Side-chain substitutions in a minibinder against 4-carboxymuconolactone decarboxylase

A site built mainly from helices, with nonpolar side chains lying near charged and polar ones, poses a double chemical problem. A binder must cover the nonpolar surface with groups of matching shape, while leaving the polar groups either solvated or paired. Here the site belonged to 4-carboxymuconolactone decarboxylase from Mycobacteriales, and its partner was an 87-residue minibinder. All structures were predicted, and all binding outcomes were computed from them rather than measured.

The target sequence was: MSDDSRFGDAVQAGLRVRREVMGDEFVDRALARTEGTASQVMQEFVTEHAWDAVWNRPGLDRRSRSLVNLGMLIALRAHGELRGHVRGALRNGLTREEIVEVVVQATAYCGAPAGLSAMTVVQEVFDETD

The starting binder sequence was: SEDDEEDDAFDKEHVGYLPPAGQKARQALRAAQRAFVADPSDENSQEFINALVPQIYLFKASKDEKAKEVMKIIIMRAMFKHGDVGM

Folding the sequences together gives this model.
Amino acid sequence: MSDDSRFGDAVQAGLRVRREVMGDEFVDRALARTEGTASQVMQEFVTEHAWDAVWNRPGLDRRSRSLVNLGMLIALRAHGELRGHVRGALRNGLTREEIVEVVVQATAYCGAPAGLSAMTVVQEVFDETD
Amino acid sequence: SEDDEEDDAFDKEHVGYLPPAGQKARQALRAAQRAFVADPSDENSQEFINALVPQIYLFKASKDEKAKEVMKIIIMRAMFKHGDVGM
């Protein structure tokens, strides 16, 4: 686990929730990719503005936020982020059936090609734990 | 493309709130995104990430709340389009 104390307070708050949702290995990998480079500011931004600013809000629980994210990532064809958030959804207590239901919903609203592509990513993650 | 149409519509309405350096960073970011979408190589992936950096620094430095809001949206949408920044 990296030394999170080197970051400012908002980034540290974001790292706490990011680790709880996505897991320490995921976060450590993301931080390590940019450590010591000019691009570190990107990881600080993501952590503060996508994680602390959003996921620490009380208006939706973390389970609901994972459901919302899965739908958006399917629609945007953001398969790298989708893969991470399928893993995160399982950590957050969503069942495989619930994740499949998001793909079903997205197929109706985003189209069958988007749904089929998403299901490939989802199945790959499920296969990791089988 | 639909991405270009959406970005044109957004920029027509909002890019004027940015200082000239912010508008230039926005143009460079859109160019890097188009290159990455056309060819998602590791090199274009890294160039897309590199194009985010100036926009983020301008966001951090700005004291103009409207400009900050516009830049935050630009940065977050680009990160979603990249698809592998760990959001």
């Amino acid at each position: 686990m990296s030394d999170d104390s080197r970051f400012g307070d908002a980034v540290q708050a974001g790292l706490r929730v990011r680790r709880e949702v996505m897991g320490d290995e995921f976060v450590d990998r993301a931080l390590a990719r940019t450590e010591g480079t000019a691009s570190q500011v990107m990881q600080e931004f993501v952590t503060e503005h996508a994680w602390d600013a959003v996921w620490n809000r009380p208006g939706l629980d973390r389970r609901s936020r994972s459901l919302v994210n899965l739908g958006m990532l399917i629609a945007l064809r953001a398969h790298g982020e989708l893969r991470g958030h399928v893993r995160g959804a399982l950590r957050n207590g969503l069942t495989r059936e619930e994740i499949v239901e998001v793909v079903v919903q997205a197929t109706a609203y985003c189209g069958a090609p988007a749904g089929l592509s998403a299901m490939t990513v989802v199945q790959e993650v499920f296969d990791e734990t089988d | 493309s639909e991405d270009d149409e959406e970005d044109d519509a957004f920029d027509k309405e909002h890019v004027g709130y940015l200082p000239p350096a912010g508008q230039k960073a926005r143009q460079a970011l859109r160019a890097a995104q188009r290159a990455f979408v056309a060819d998602p190589s590791d090199e274009n992936s890294q160039e897309f990430i590199n194009a985010l950096v100036p926009q983020i620094y301008l966001f951090k430095a700005s004291k103009d709340e409207k400009a900050k809001e516009v830049m935050k949206i630009i940065i977050m949408r680009a990160m979603f389009k990249h698809g592998d920044v760990g959001m």

In the starting model, helices 3 and 4 of the binder lay against a helical stretch of the target that included Val41, Met42 and Phe45. The binder's C-terminal loop made polar contacts with the target's Arg18, Arg33, Gln43, Glu81 and His85. Each candidate carried one substitution in the binder and was compared with the working design, the best sequence up to that point.

1. Changing methionine 87 to histidine seemed to leave predicted affinity intact. At the end of the binder's terminal loop, Met87 had rested on the target's Val46 and made backbone hydrogen bonds to its Glu81 and His85. The histidine still reached Val46 and both touched and hydrogen-bonded to Glu81, but the bond to His85 was lost, as was that between binder Gly83 and target Glu81. The substitution was not kept.

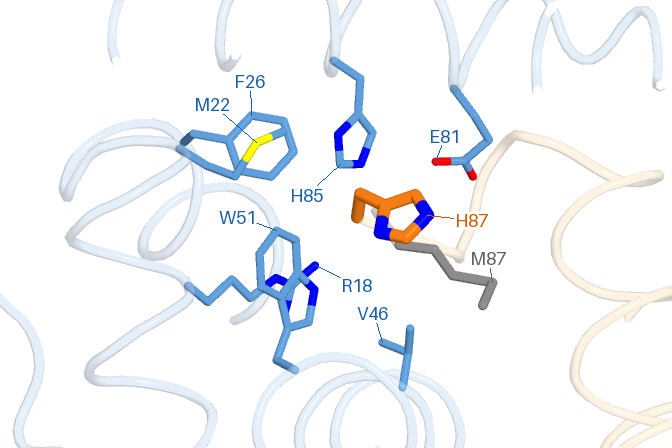
Methionine 87 to histidine, with the old side chain in gray, the new one in orange, and target residues including Val46, Glu81 and His85 in blue. Here and below, any dashes link polar atoms that lie close in one sampled model; some don't hold up in repeat predictions, and the text doesn't count them.

2. With isoleucine 49 changed to leucine, the binder's modelled hold on the target was essentially unchanged. Both isomers lay against the target's Met42 from helix 3, and leucine also reached its Arg33. That arginine gained a hydrogen bond from binder Ser45 and lost one from the backbone of binder Asp84. Either shape apparently served to cover Met42, and Ile49 stayed.

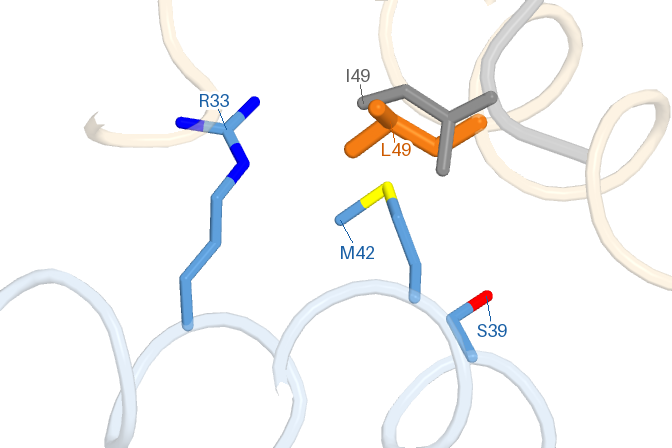
Isoleucine 49 to leucine, beside the target's Arg33, Ser39 and Met42.

3. Converting lysine 81 to methionine brought no real shift in predicted binding. The lysine, on helix 4, had only grazed the target's Leu76, and methionine found no lasting partner, although binder Val53 gained contact with target Ala38. A nonpolar side chain presumably had little to bury at this peripheral position, and the lysine was retained.

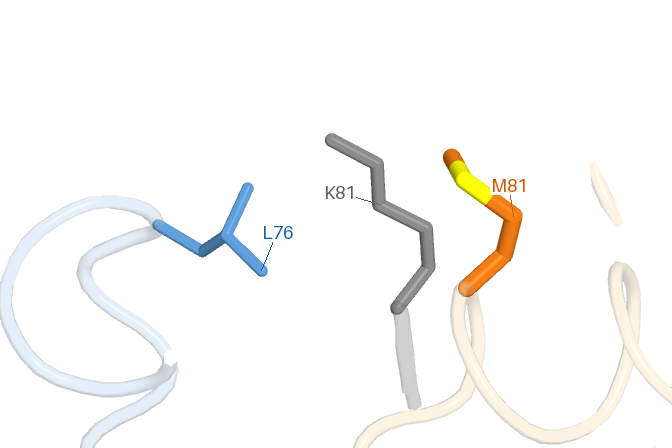
Lysine 81 to methionine, shown with the target's Leu76.

4. Glycine 83 to alanine was best regarded as neutral for computed binding. In the binder's terminal loop, Gly83 had formed a main-chain hydrogen bond with the backbone of target Glu81, whereas alanine made no persistent contact. Binder Val85 also lost its bond to Glu81, and binder Met79 its contact with target Val46. These interactions therefore appeared dispensable here, and the working design stood.

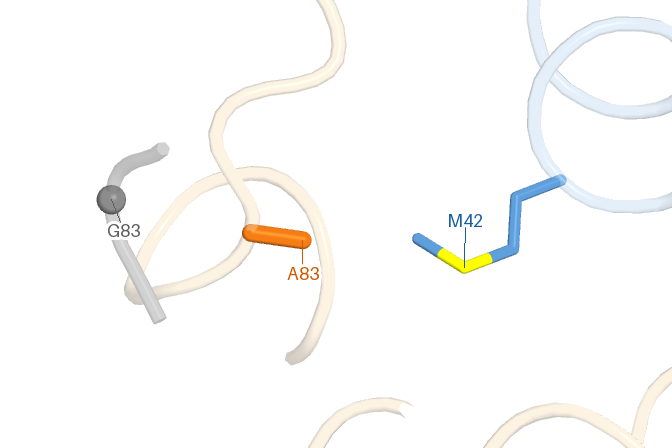
Glycine 83 to alanine, with the earlier binder superimposed on the new pose and the target's Met42 drawn.

5. Changing phenylalanine 59 to leucine appeared to diminish predicted affinity. From helix 3, the phenyl ring had lain against the target's Phe45 and His49. Leucine merely brushed Phe45, and binder Met76 lost contact with target Ala50. A broad aromatic face probably spanned the two target rings in a way that the smaller, branched side chain could not, and Phe59 was kept.

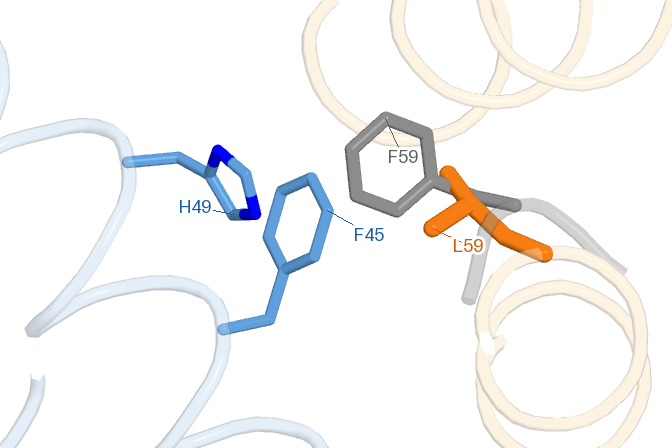
Phenylalanine 59 to leucine, beside the target's Phe45 and His49.

6. With glycine 83 changed to arginine, the computed hold on the target stayed much the same. The long cationic side chain only skimmed the target's Arg77 and Glu81. The binder's loop lost backbone hydrogen bonds to target Glu81 and Arg33 but gained one to Arg18, while binder Leu52 and Phe80 picked up contacts with target Met42 and Ala78, respectively. Gains and losses may have cancelled, and the arginine was not adopted.

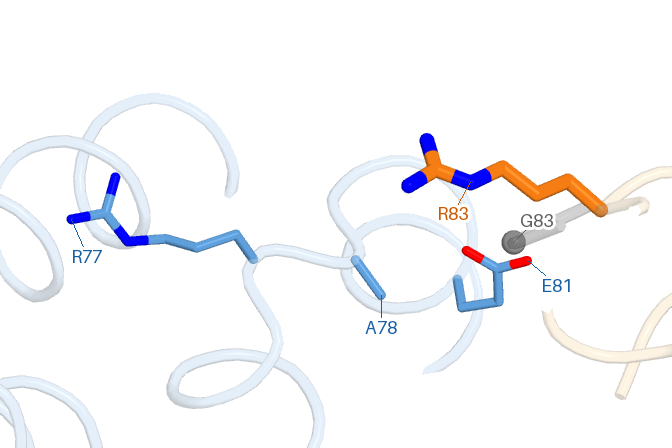
Glycine 83 to arginine, near the target's Arg77, Ala78 and Glu81.

7. Converting methionine 76 to tyrosine produced a decline in predicted binding. Met76, on binder helix 4, had fitted against the target's Phe45 and Ala50. Tyrosine instead leaned on target His49 and hydrogen-bonded to its backbone. The rigid phenol was probably too large for the space that methionine had occupied, and the new bond seemingly did not repay the lost nonpolar packing. The candidate was set aside.

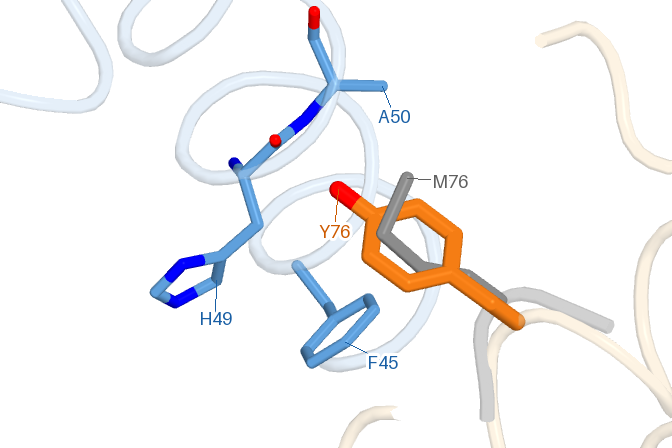
Methionine 76 to tyrosine, with the target's Phe45, His49 and Ala50.

8. Methionine 76 to leucine amounted to an upgrade in modelled binding. Leucine gave up the target's Ala50 but stayed on its Phe45, and new contacts formed between binder Lys72 and target Phe45 and between binder Phe80 and target Ala78. Leucine is compact and has less conformational freedom to lose on burial than methionine. Together with the tyrosine result, this suggested that the position favored a modest aliphatic group seated on Phe45. Leu76 entered the working design.

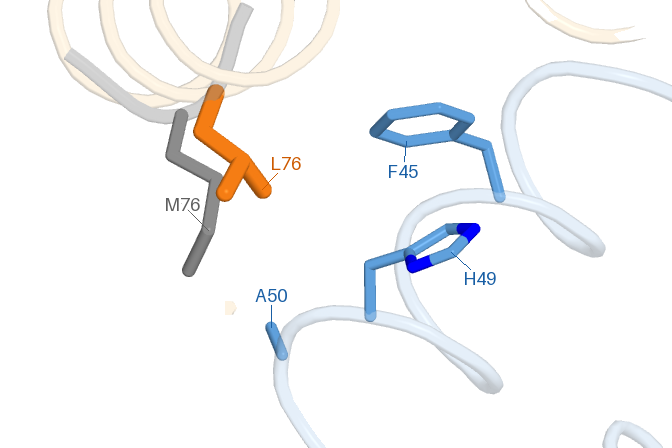
Methionine 76 to leucine, with the target's Phe45, His49 and Ala50.

9. Changing leucine 52 to isoleucine seemed to enhance predicted affinity. Both residues touched the target's Met42 from helix 3. Neighboring binder Val53 shifted its contact from target Ser39 to Met42, while binder Lys60 left target Val41 and binder Val85 left Met42. Branching closer to the backbone may have improved the fit around the methionine, although the contacts gave no clear explanation. Ile52 was carried forward alongside Leu76.

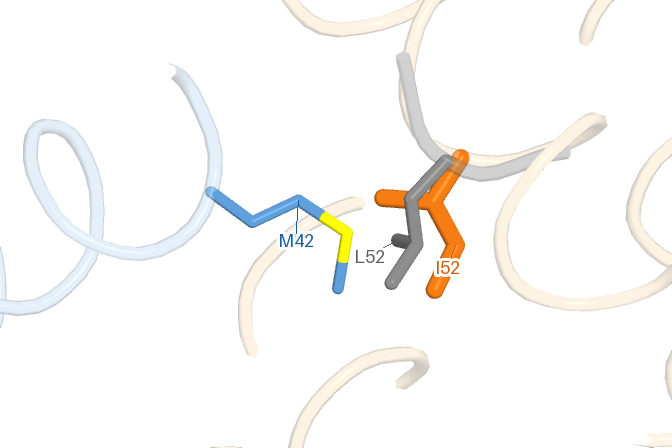
Leucine 52 to isoleucine, beside the target's Met42.

10. With methionine 79 changed to leucine, the binder's predicted grip was about the same. In the working design, this helix 4 residue had touched the target's Met42 and Phae45; leucine kept Met42 but exchanged Phae45 for Val46. Binder Ile52 and Val53 came away from Met42, while binder Val85 returned to it and Lys60 returned to target Val41. The result looked like an even trade of nonpolar contacts, and the substitution was not kept.

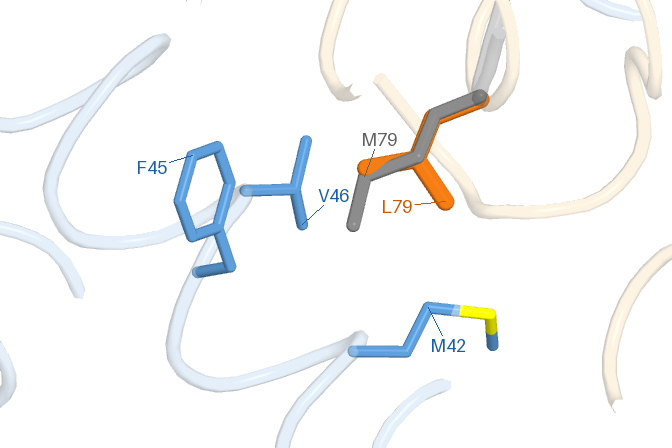
Methionine 79 to leucine, among the target's Met42, Phe45 and Val46.

11. Converting isoleucine 75 to tyrosine gave a steep decline in computed binding. Ile75, on binder helix 4, had sat against the target's Phe45. The tyrosine variant could not be placed reliably on the target, so its contacts remained unknown. A long, polar-tipped ring may have crowded the interface, but this was only conjecture. The isoleucine remained.

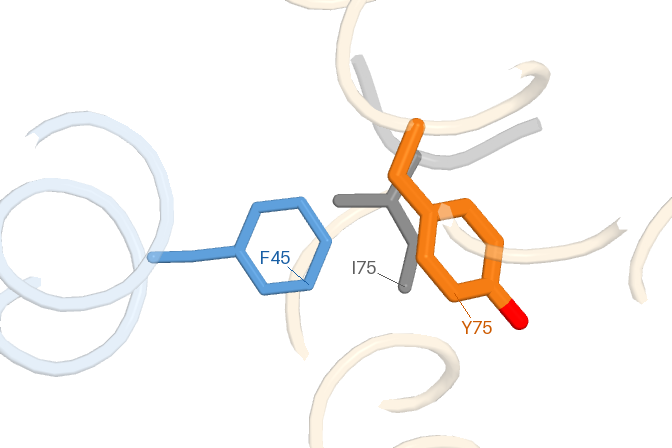
Isoleucine 75 to tyrosine, shown with the target's Phe45.

12. Valine 53 to lysine counted as a downgrade in predicted binding. The valine, on helix 3, had covered the target's Val41 and Met42, whereas lysine lay along Ala38 and Val41. Binder Leu76 gained contact with target Val46, but binder Met87 lost a backbone hydrogen bond to target Trp51. Drawing away from Met42 and bringing a charge to a nonpolar patch were both plausible costs, and Val53 was retained.

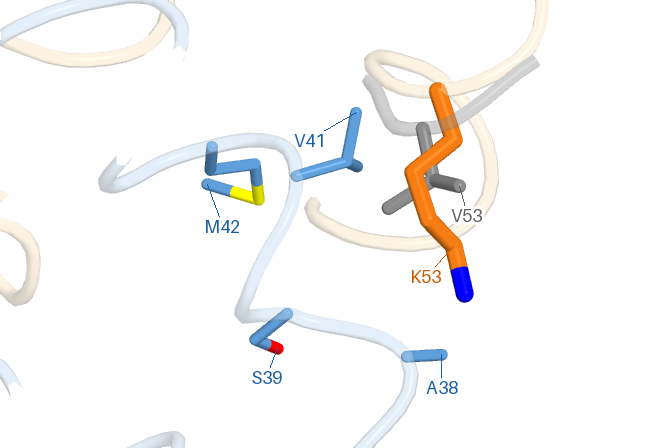
Valine 53 to lysine, near the target's Ala38, Ser39, Val41 and Met42.

13. Changing isoleucine 75 to tryptophan appeared to diminish predicted affinity greatly. The indole kept isoleucine's contact with target Phe45 and also reached His49. However, binder Lys72 and Leu76 both lost Phe45, and binder Ile52 lost target Met42. Gains elsewhere, including binder Lys60 on Phe45, did not compensate. As with tyrosine, the likeliest reading was that a bulky ring did not fit, in this case holding its neighbors off the target. Ile75 again stayed.

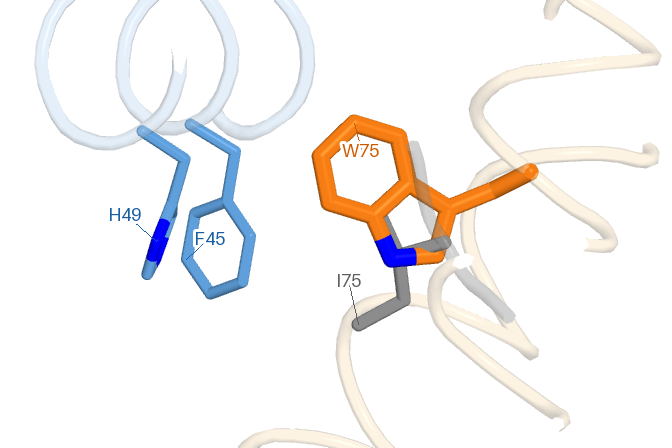
Isoleucine 75 to tryptophan, beside the target's Phe45 and His49.

14. With methionine 79 changed to isoleucine, the modelled hold on the target tightened. Isoleucine preserved methionine's contacts with target Met42 and Phae45 and added Val46, which leucine had reached only while giving up Phae45. Binder Ile49, Leu76 and Val85 gained contacts with target Ala38, Val46 and Met42, respectively. Against this, binder Val53 left Met42, Tyr57 left target Val41, and Val85 lost its hydrogen bond to target Gln43. The β-branched shape probably bridged the nonpolar patch better than either alternative, and Ile79 joined the working design.

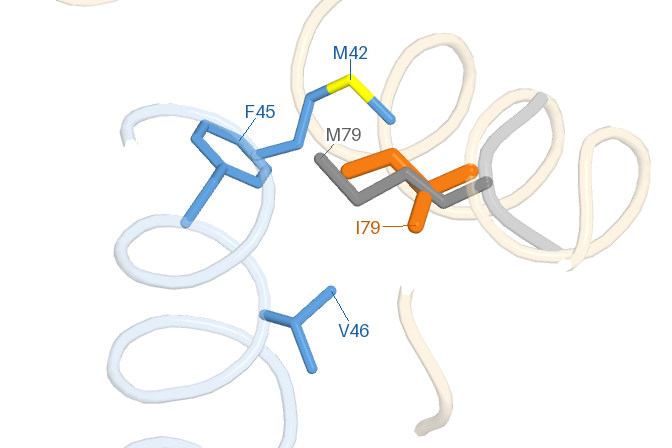
Methionine 79 to isoleucine, among the target's Met42, Phe45 and Val46.

15. Converting proline 19 to serine yielded no appreciable shift in predicted binding. Neither residue made a sustained contact with the target from this binder loop, and the contacts elsewhere were unaltered. Serine is more flexible and polar than proline, but those differences apparently mattered little away from the interface. Pro19 was left in place.

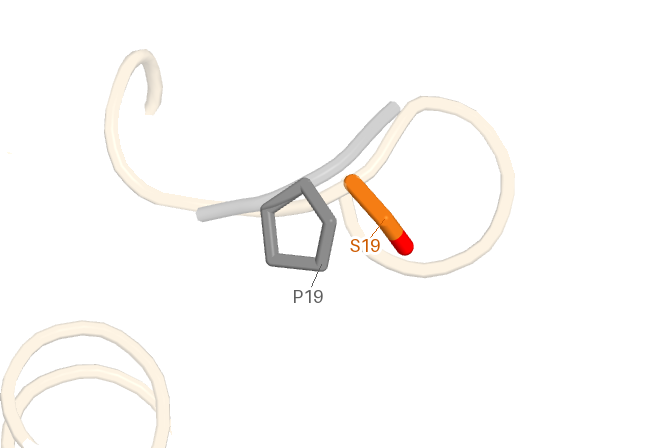
Proline 19 to serine, with no target residue near enough to be drawn.

16. Lysine 72 to tyrosine represented a severe downgrade in computed binding. From helix 4, the lysine had lain against the target's Phe45 and His49. Tyrosine touched both and added a hydrogen bond to the His49 backbone, while binder Tyr57 and Val85 recovered their interactions with target Val41 and Gln43. Yet binder Ile49, Ile52 and Leu76 parted from target Ala38, Met42 and Val46, respectively. The stiff ring may have disturbed the seating of both helices, though the contacts did not fully explain so large a loss. Lys72 was kept.

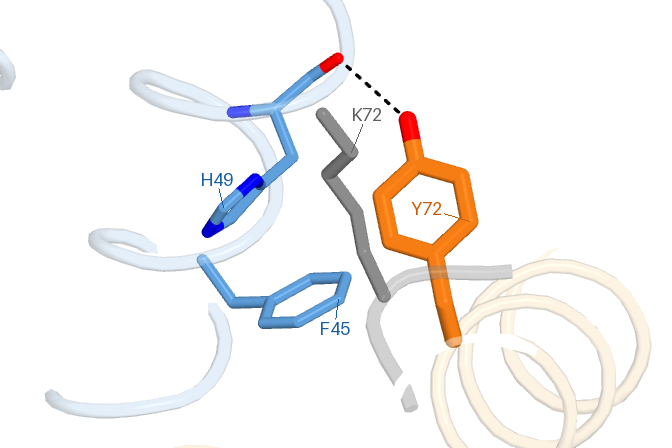
Lysine 72 to tyrosine, beside the target's Phe45 and His49.

17. Changing phenylalanine 59 to leucine, now in a binder carrying Ile52, Leu76 and Ile79, again seemed to lower predicted affinity. Leucine did settle on target Phe45 this time, but still lost His49. A contact between binder Val53 and target Ala38 and a salt bridge between binder Asp84 and target Arg33 did not make up the difference. The same result in two backgrounds suggested that the ring's wider reach mattered, and Phe59 remained.

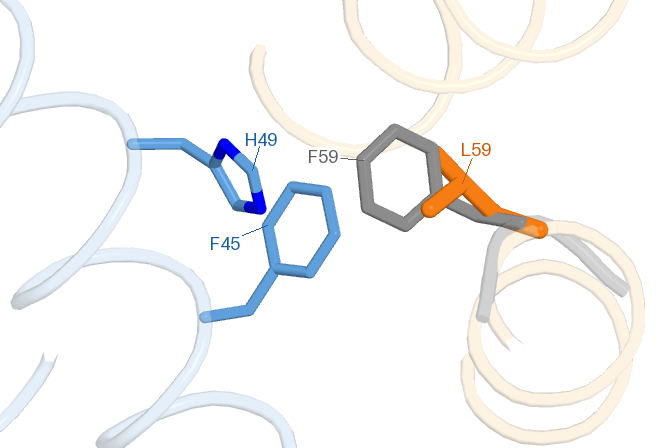
Phenylalanine 59 to leucine, shown with the target's Phe45 and His49.

The best design overall was candidate 14, which combined leucine 52 to isoleucine, methionine 76 to leucine and methionine 79 to isoleucine. Its interface was modelled with confidence, and its predicted binding was far better than that of the starting design.

Its sequence was: SEDDEEDDAFDKEHVGYLPPAGQKARQALRAAQRAFVADPSDENSQEFINAIVPQIYLFKASKDEKAKEVMKIIILRAIFKHGDVGM

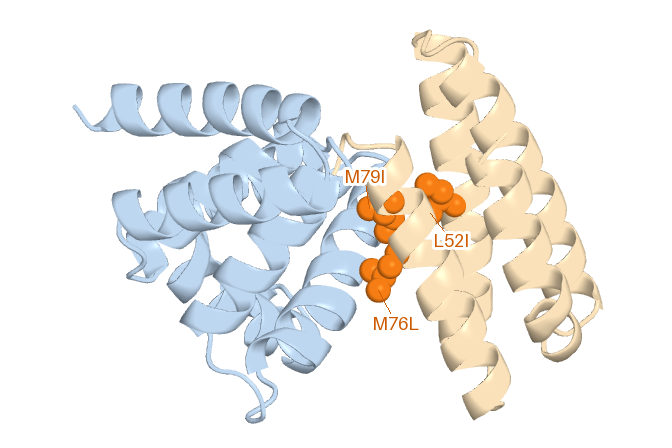
The whole final complex, with the target in pale blue, the binder in pale orange, and the side chains that differ from the start as orange spheres.

Taken together, the predictions favored a closely fitted, largely aliphatic surface over the target's Val41, Met42, Phe45 and Val46. Binder helix 3 supplied isoleucine or leucine at position 49, isoleucine at 52, a small nonpolar valine at 53, and Ile56, which was never varied. Helix 4 did best with isoleucine at 75, leucine at 76 and isoleucine at 79, and even the choice between isomers mattered at 52 and 79. Against the target's Phe45 and His49, the models preferred aromatic phenylalanine at binder position 59 and flexible lysine at 72.

Beyond this core, binder Phe80, also unvaried, covered the target's Leu73, Leu76 and Ala78. The terminal loop offered backbone hydrogen bonds to target Arg18, Arg33, Trp51, Glu81 and His85, and tolerated the substitutions tried at 83 and 87 without benefit. The predictions disfavored large aromatic residues at binder positions 72, 75 and 76, lysine at 53, and leucine in place of the ring at 59. Where a new hydrogen bond to the target's His49 came at the expense of nonpolar packing, they favored keeping the packing.